# Antibody variants against a DUF1831 domain-containing protein

Target sequence: MTKIVVQGMNGEMSVDDDKIKIKHTAPLFPGKREVTLDIHSLQAVVYKKAHILITGFLKLVPKGDNPMLYQTASLHQMGKDELAIVLRAFENTNPKDAEHFYNYVVGRLNQIKAAENNQL

Starting antibody Fv, numbered sequentially along each chain: VH: QVQLQQSGPRLVRPSQTLSLTCAISGDSINAPKRIWSWIRQSPSRGLEWLGRTDLFKGWENDYAVSVKSRITVNPDTSRNQFTLQLNSVTPEDTALYYCARSLQIDLFPIFDYWGQGTLVTVSS VL: QSALTQPASVSGSPGQSITISCTGTSSNIGGMGFVSWYQQHPDKAPKVLLYDVSKRLSGVSSRFSGSKSGNTASLTISGLQAEDQADYHCSSLNEKTLDVFGGGTKLTVL

Here is the predicted structure of the unmutated complex.
């Protein structure tokens, strides 16, 4: 499986198999510049595509949180979120990386959910 | 038309609490993707953003480091307004105070509507 | 003690171009890189001229333009006119998404 890396305005997010890493370039929280988590700890990913005049984001939503709250999240809310990166359309930005990351993680979440249901 | 109308005392004594109100017309304080801020202006420091409130998972606040220990910004949805409370004021808090709105969803953070301003003097 | 540094004043003659600088750090202008510019006439609240470094709000003259390089943003006013005499403020977001302003620049049209 190819490692997928997404560069954002305030950090990067990567997935390799079921391990996700988030690194923020300007730490928002003392002592937590890099976060590593397993896809099994997530229930969803929220992806808002960036446009020339509108910021986007990728937000990892852990089990126990509510992914619908992030559908209308603002730049201020996502910029300070430890499990999110802010995306912006630039000439050299590759939006395919963010979409690829999103599709990969969602696909794995669906497989995990299907496997859990088959154990019933 | 969005209008922000400020009210509150213009003279406050040192050590007391500065309280200002910003009443909103033509918009709703709890409409999505609104940010409601207080900003002050003085000759020595220019414009200084003090803090904001916005509705997300609940009402959330962010404050400038310089005032964080003394400031509270409160929404009042029943009256469609928000307030500034700044505790333990000193003469250095003398300034022209503005309330302002930001929109976040479709634009970068800009302050597109401002109150009329309230000159607050902190003096004995 | 402003988070963003602007010159206190600039001046120019009608028809000339002037540039106002706004210098921050890698935490704000050099980081996420949001920059807005406000014009303020005497006894009035500021109003937005530019946002996202160079984008003009509807109704703002094309004589106003903006740019950014590294930690420094610039506002350029070409074809200077008497009504351009005002205070100009830059703003950005820092790494904690807190708003920051420059100290302001008084533009005098000679």
């Amino acid at each position: 499986m190819t490692k997928i890396v997404v560069q954002g305005m305030n950090g990067e997010m990567s997935v390799d198999d079921d391990k996700i890493k988030i690194k923020h370039t300007a730490p928002l929280f003392p002592g937590k510049r890099e976060v590593t988590l397993d896809i099994h700890s997530l229930q969803a990913v929220v992806y808002k595509k960036a446009h020339i005049l509108i910021t986007g984001f990728l937000k990892l939503v852990p089990k126990g949180d509510n992914p619908m709250l992030y559908q209308t999240a603002s730049l201020h809310q996502m910029g300070k979120d430890e499990l999110a990166i802010v995306l912006r359309a630039f000439e050299n930005t590759n939006p395919k990386d963010a979409e690829h990351f999103y599709n990969y993680v969602v696909g794995r979440l669906n497989q995990i959910k299907a496997a859990e249901n088959n154990q019933l | 038309q969005v209008q922000l109308q400020q009210s509150g005392p213009r003279l406050v004594r040192p050590s007391q609490t500065l309280s200002l109100t910003c009443a909103i017309s033509g918009d709703s304080i709890n409409a999505p993707k609104r940010i409601w801020s207080w900003i002050r202006q003085s000759p020595s420091r220019g414009l200084e953003w003090l803090g904001r409130t916005d509705l997300f998972k609940g009402w959330e606040n962010d404050y400038a480091v310089s005032v964080k220990s003394r400031i509270t910004v409160n929404p009042d949805t029943s009256r469609n307004q928000f307030t500034l409370q700044l505790n333990s004021v000193t003469p250095e808090d003398t300034a022209l105070y503005y309330c302002a709105r930001s929109l976040q969803i479709d634009l970068f953070p800009i302050f597109d509507y401002w109150g009329q301003g309230t000159l607050v003097t902190v003096s004995s | 003690q402003s988070a963003l540094t602007q010159p206190a004043s600039v001046s120019g003659s009608p028809g000339q171009s002037i540039t106002i600088s706004c210098t921050g750090t890698s935490s704000n202008i050099g980081g996420m890189g949001f920059v807005s510019w406000y014009q303020q006439h005497p006894d009035k609240a500021p109003k937005v001229l530019l946002y996202d470094v160079s984008k003009r709000l509807s109704g703002v003259s094309s004589r106003f333009s903006g740019s950014k390089s590294g930690n420094t943003a610039s506002l350029t006013i070409s074809g200077l006119q008497a009504e351009d005499q005002a205070d100009y403020h830059c703003s950005s977001l820092n790494e904690k998404t807190l708003d920051v302003f420059g100290g302001g620049t008084k533009l005098t049209v000679l």

Every structure and effect here is predicted; none comes from measurement.

## VH E60H

VH E60, in CDR-H2, forms a salt bridge with target K80. Does histidine here make a weaker binder?

Yes, predicted binding is weaker, and the starting design remains the parent. No reliable pose emerges, but losing the negative charge opposite a lysine is a likely cause.

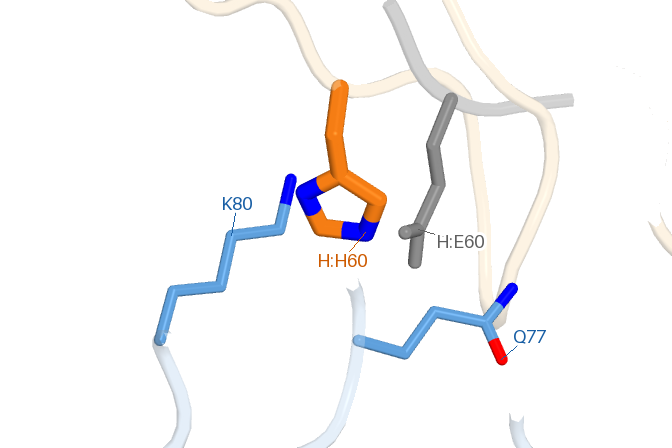
VH E60H with target Q77 and K80, showing the old side chain in gray, the new in orange and the target in blue. The close-ups each come from a single predicted structure, whose polar contacts are dashed; only those that persist from model to model count as bonds in the text.

## VH F108V + P109I

In CDR-H3, VH F108 rests against target T55, and VH P109 against target L75 and H76. Would valine and isoleucine be worth keeping?

No, modelled binding declines. The new contacts are uncertain; two beta-branched residues may reshape the loop, though neither can be blamed alone.

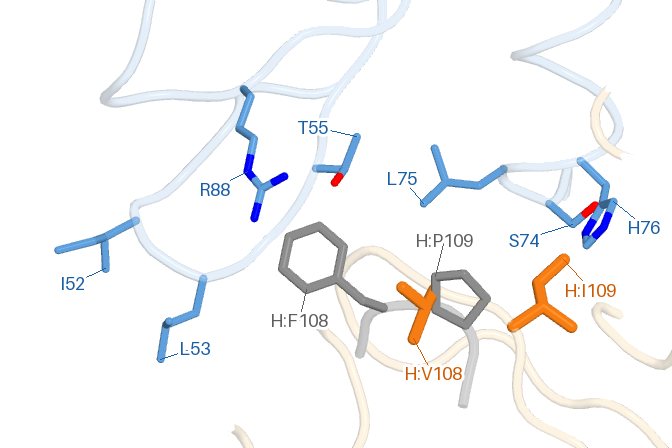
VH F108V + P109I with target I52, L53, T55, S74, L75, H76 and R88.

## VH D54G + F108L

VH D54, in CDR-H2, hydrogen-bonds to target Q77, while VH F108 meets target T55. Would glycine and leucine disrupt binding?

Yes, computed binding suffers. Glycine has no side chain to make that hydrogen bond, but its effect cannot be separated from the leucine's.

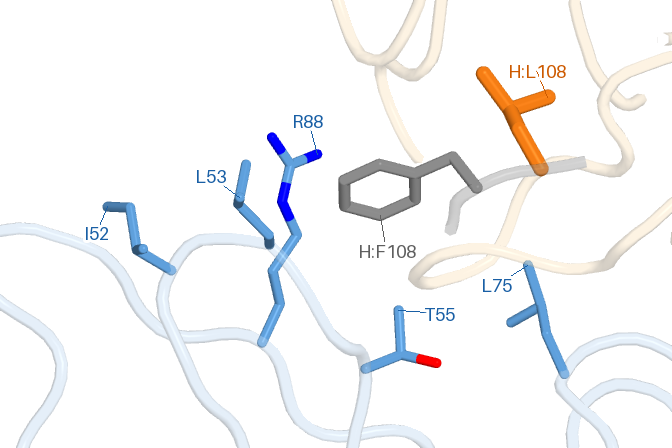
VH F108L, overlaid on the parent's pose, with target I52, L53, T55, L75 and R88.

## VL E95S

VL E95, in CDR-L3, lies against target A26 and L28. Does serine deserve priority?

Not particularly; predicted binding barely changes, and the parent stays. Serine grazes target N10 and T25, while VH P109 loses target L75 and VL M32 loses target N10. These contacts seem to contribute little here.

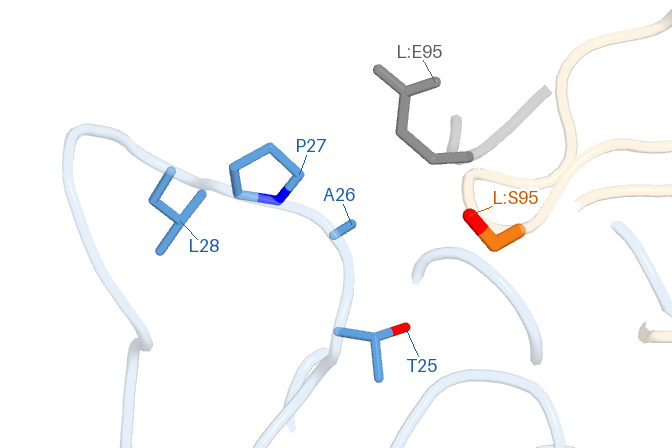
VL E95S with target T25, A26, P27 and L28.

## VH K57W

VH K57, in CDR-H2, makes a salt bridge to target D65, a hydrogen bond to target Y70 and contact with target L69. Is tryptophan positive, negative or neutral for affinity?

Negative, the prediction says. Lysine offers a greasy stem and a charged tip, a combination that a bulky neutral ring probably cannot replace.

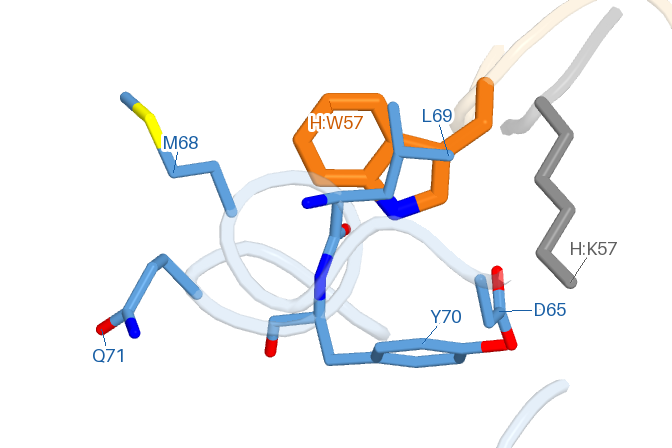
VH K57W, overlaid on the parent's pose, with target D65, M68, L69, Y70 and Q71.

## VH K57G + VL F34Y

VH K57 pairs with target D65, and VL F34, in CDR-L1, touches target T55 and L75. Do glycine and tyrosine make a better binder?

No, a worse one is predicted. Losing the salt bridge could explain both mutations of this lysine, although tyrosine's added hydroxyl may also matter.

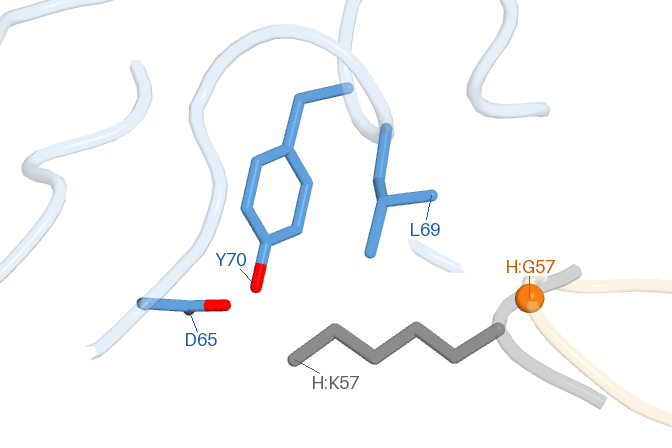
VH K57G, overlaid on the parent's pose, with target D65, L69 and Y70.

## VH L55N

VH L55, in CDR-H2, only brushes target Q77. Does polar asparagine weaken binding?

Yes, expected binding is weaker. So faint a contact does not explain the result.

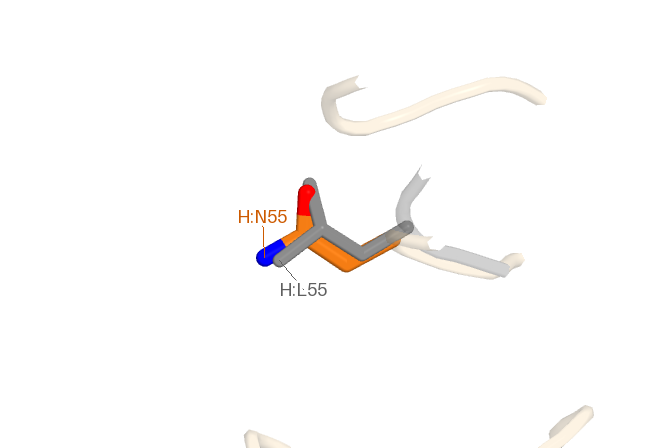
VH L55N, overlaid on the parent's pose, with no target residue near enough to draw.

## VH L107F

VH L107, in CDR-H3, has no consistent contact with the target. Would phenylalanine be worth keeping?

Yes, predicted binding improves, and this variant becomes the parent. The ring settles against target T55, F57, S74, L75 and M78. Reaching this largely hydrophobic patch may help, or leucine may simply suit this loop position poorly.

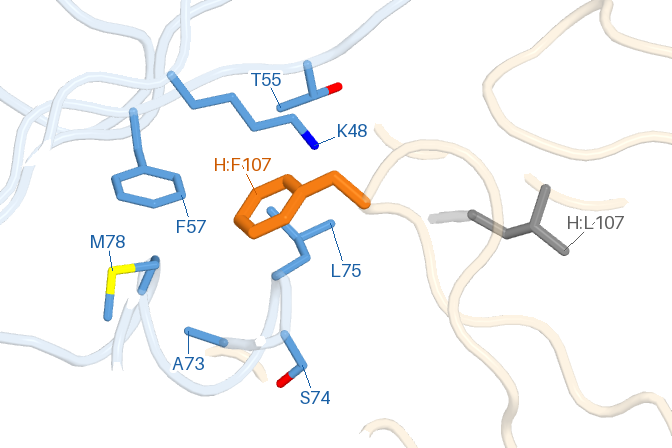
VH L107F, with the old binder overlaid on the new pose, beside target K48, T55, F57, A73, S74, L75 and M78.

## VH F56L

VH F56, in CDR-H2, nestles among target L69, Y70, A73 and Q77. Would leucine disrupt binding?

Yes, modelled binding falls sharply, with no dependable pose. Leucine is also hydrophobic, so this mostly helical surface probably needs the ring's size and flat shape.

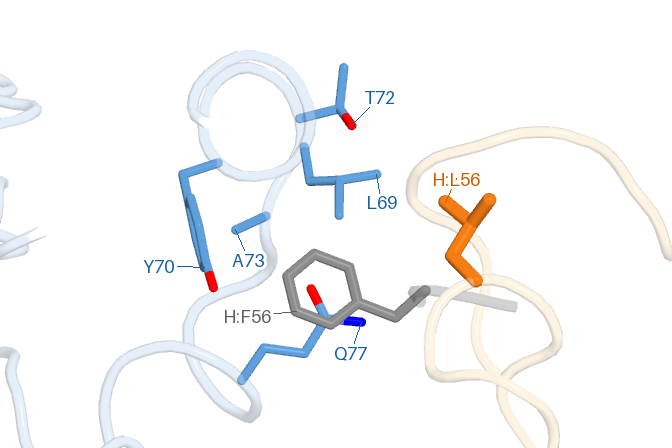
VH F56L, overlaid on the parent's pose, with target L69, Y70, T72, A73 and Q77.

## VH R52L

VH R52, in CDR-H2, lies against target H76 and hydrogen-bonds to it, but sits near the like charge of target K80. Should leucine be a priority?

No, predicted binding drops steeply. Arginine's reach and polar contact apparently outweigh any repulsion.

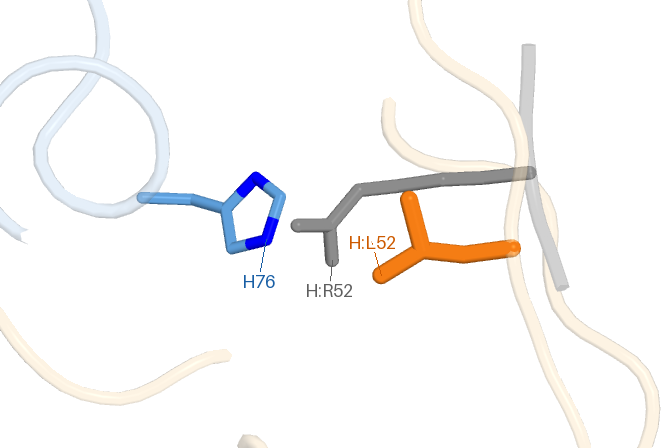
VH R52L with target H76.

## VH D54L + D106N

VH D54 hydrogen-bonds to target Q77, and VH D106, in CDR-H3, skims target I54 and T55. How do leucine and asparagine rate for affinity?

Strongly negative, by prediction. Two negative charges disappear together. Both variants that replace VH D54 fare worse, which suggests its hydrogen bond matters, but neither isolates it.

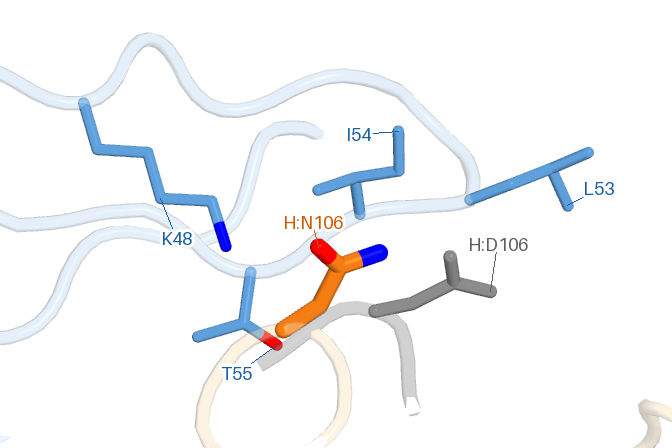
VH D106N, overlaid on the parent's pose, with target K48, L53, I54 and T55.

## VL L93R

VL L93, in CDR-L3, presses against target L75 and H76. Does arginine make a better binder?

No, computed binding is worse. Its placement is unresolved, but a long, charged side chain probably fits badly against the target's leucine.

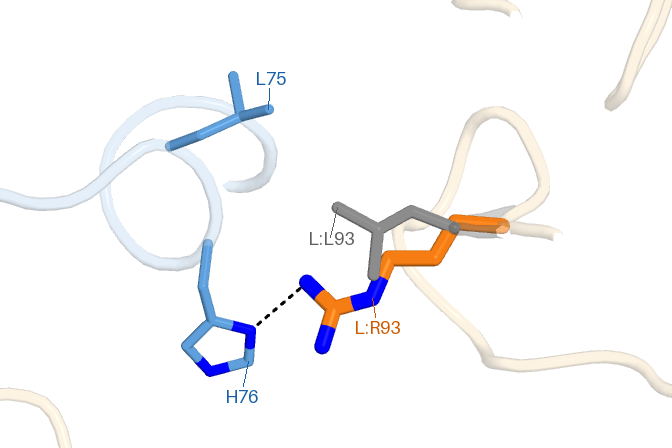
VL L93R with target L75 and H76.

## VH F107T

VH F107 covers target T55, F57, S74, L75 and M78. Does the smaller threonine weaken binding?

No, predicted binding is about the same, and the parent keeps phenylalanine. Threonine makes only glancing contact with target I54, T55 and L75, so ring packing alone cannot explain the earlier gain. VH R52 also no longer sits close to target K80, which might offset some lost contact.

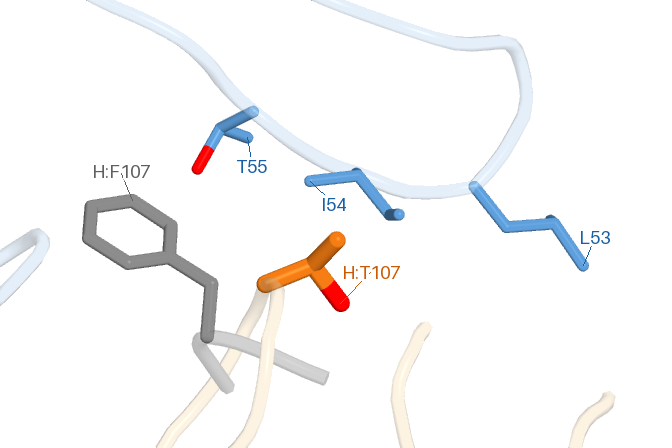
VH F107T, with the old binder overlaid on the new pose, beside target L53, I54 and T55.

## VL L93A

VL L93 contacts target L75 and H76. Would trimming it to alanine be worthwhile?

No, expected binding declines greatly. Alanine likely leaves a gap. Together with the arginine result, this suggests the position needs nonpolar bulk.

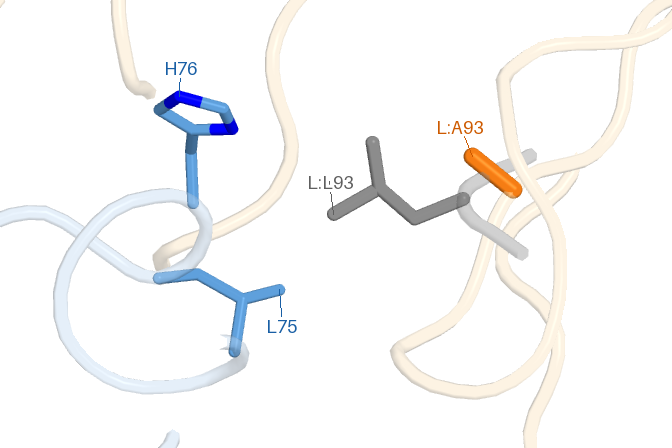
VL L93A with target L75 and H76.

## VL T97W

VL T97, in CDR-L3, hydrogen-bonds to the backbone of target H76 and touches target H76, G79 and K80. Would tryptophan disrupt binding?

No, it greatly enhances predicted binding, and this variant becomes the parent. Tryptophan touches those same residues, adds target M9, N10, L28, L75 and V86, and hydrogen-bonds to the backbone of target G79 instead. Its broad ring probably fills space that threonine leaves open while still supplying a polar bond.

Elsewhere, VH P32 gains contact with target T72, VH D54 bonds to target H76, and VH Q104 bonds to the backbone of target A73. Target H76 loses its hydrogen bond to VH R52 and its contact with VH P109, and VH K57 stops packing against target Y70.

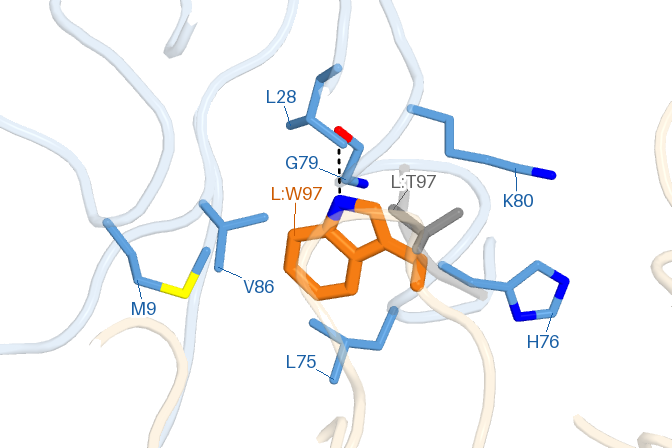
VL T97W with target M9, L28, L75, H76, G79, K80 and V86.

## VH F108L + P109D

In this parent, VH F108 has no persistent target contact, and VH P109 touches target L75. Do leucine and aspartate deserve priority?

Yes, modelled binding rises, and both are kept. Leucine meets target L75, while aspartate only grazes target S74, L75 and H76. VH D106 gains a salt bridge to target K48, and VH F107 forms a backbone-to-backbone hydrogen bond with target L75. VH Q104 trades its contacts with target S74 and L75 for a bond to the backbone of target T72.

The gain may come from CDR-H3 settling differently. Neither mutation earns sole credit, and VH F108L also appears in an earlier variant that fares worse.

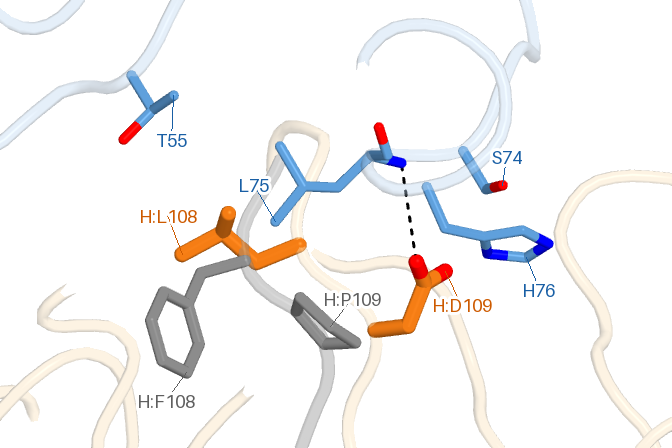
VH F108L + P109D with target T55, S74, L75 and H76.

## What this target wants

The best design carries VH L107F + F108L + P109D and VL T97W. It is predicted to bind far better than the start, with a confidently modelled interface.

Its sequence: VH: QVQLQQSGPRLVRPSQTLSLTCAISGDSINAPKRIWSWIRQSPSRGLEWLGRTDLFKGWENDYAVSVKSRITVNPDTSRNQFTLQLNSVTPEDTALYYCARSLQIDFLDIFDYWGQGTLVTVSS VL: QSALTQPASVSGSPGQSITISCTGTSSNIGGMGFVSWYQQHPDKAPKVLLYDVSKRLSGVSSRFSGSKSGNTASLTISGLQAEDQADYHCSSLNEKWLDVFGGGTKLTVL

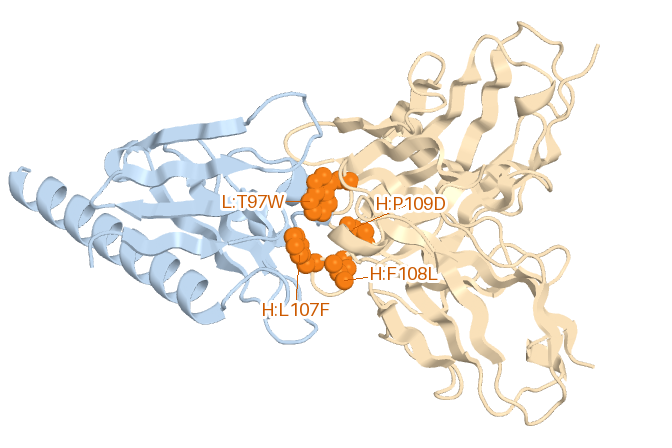
The final complex, with the target pale blue, the binder pale orange and side chains that differ from the start as orange spheres.

The predictions favor hydrophobic bulk around target residues L69 to K80: an aromatic ring at VH 56, leucine at VL 93 against target L75, and tryptophan at VL 97 reaching toward target M9 and V86.

They also favor specific polar partners: VH R52 against target H76, VH K57 opposite target D65, and probably VH D54 beside target Q77. Acidic residues appear to suit target K80, whose salt bridge in the final design is with VH D62. In CDR-H3, phenylalanine and threonine serve about equally at VH 107, and leucine with aspartate is favored as a pair at VH 108 and 109.

The predictions argue against shrinking VH F56 or VL L93, putting arginine at VL 93, making VH L55 polar, or stripping the charged side chains from CDR-H2.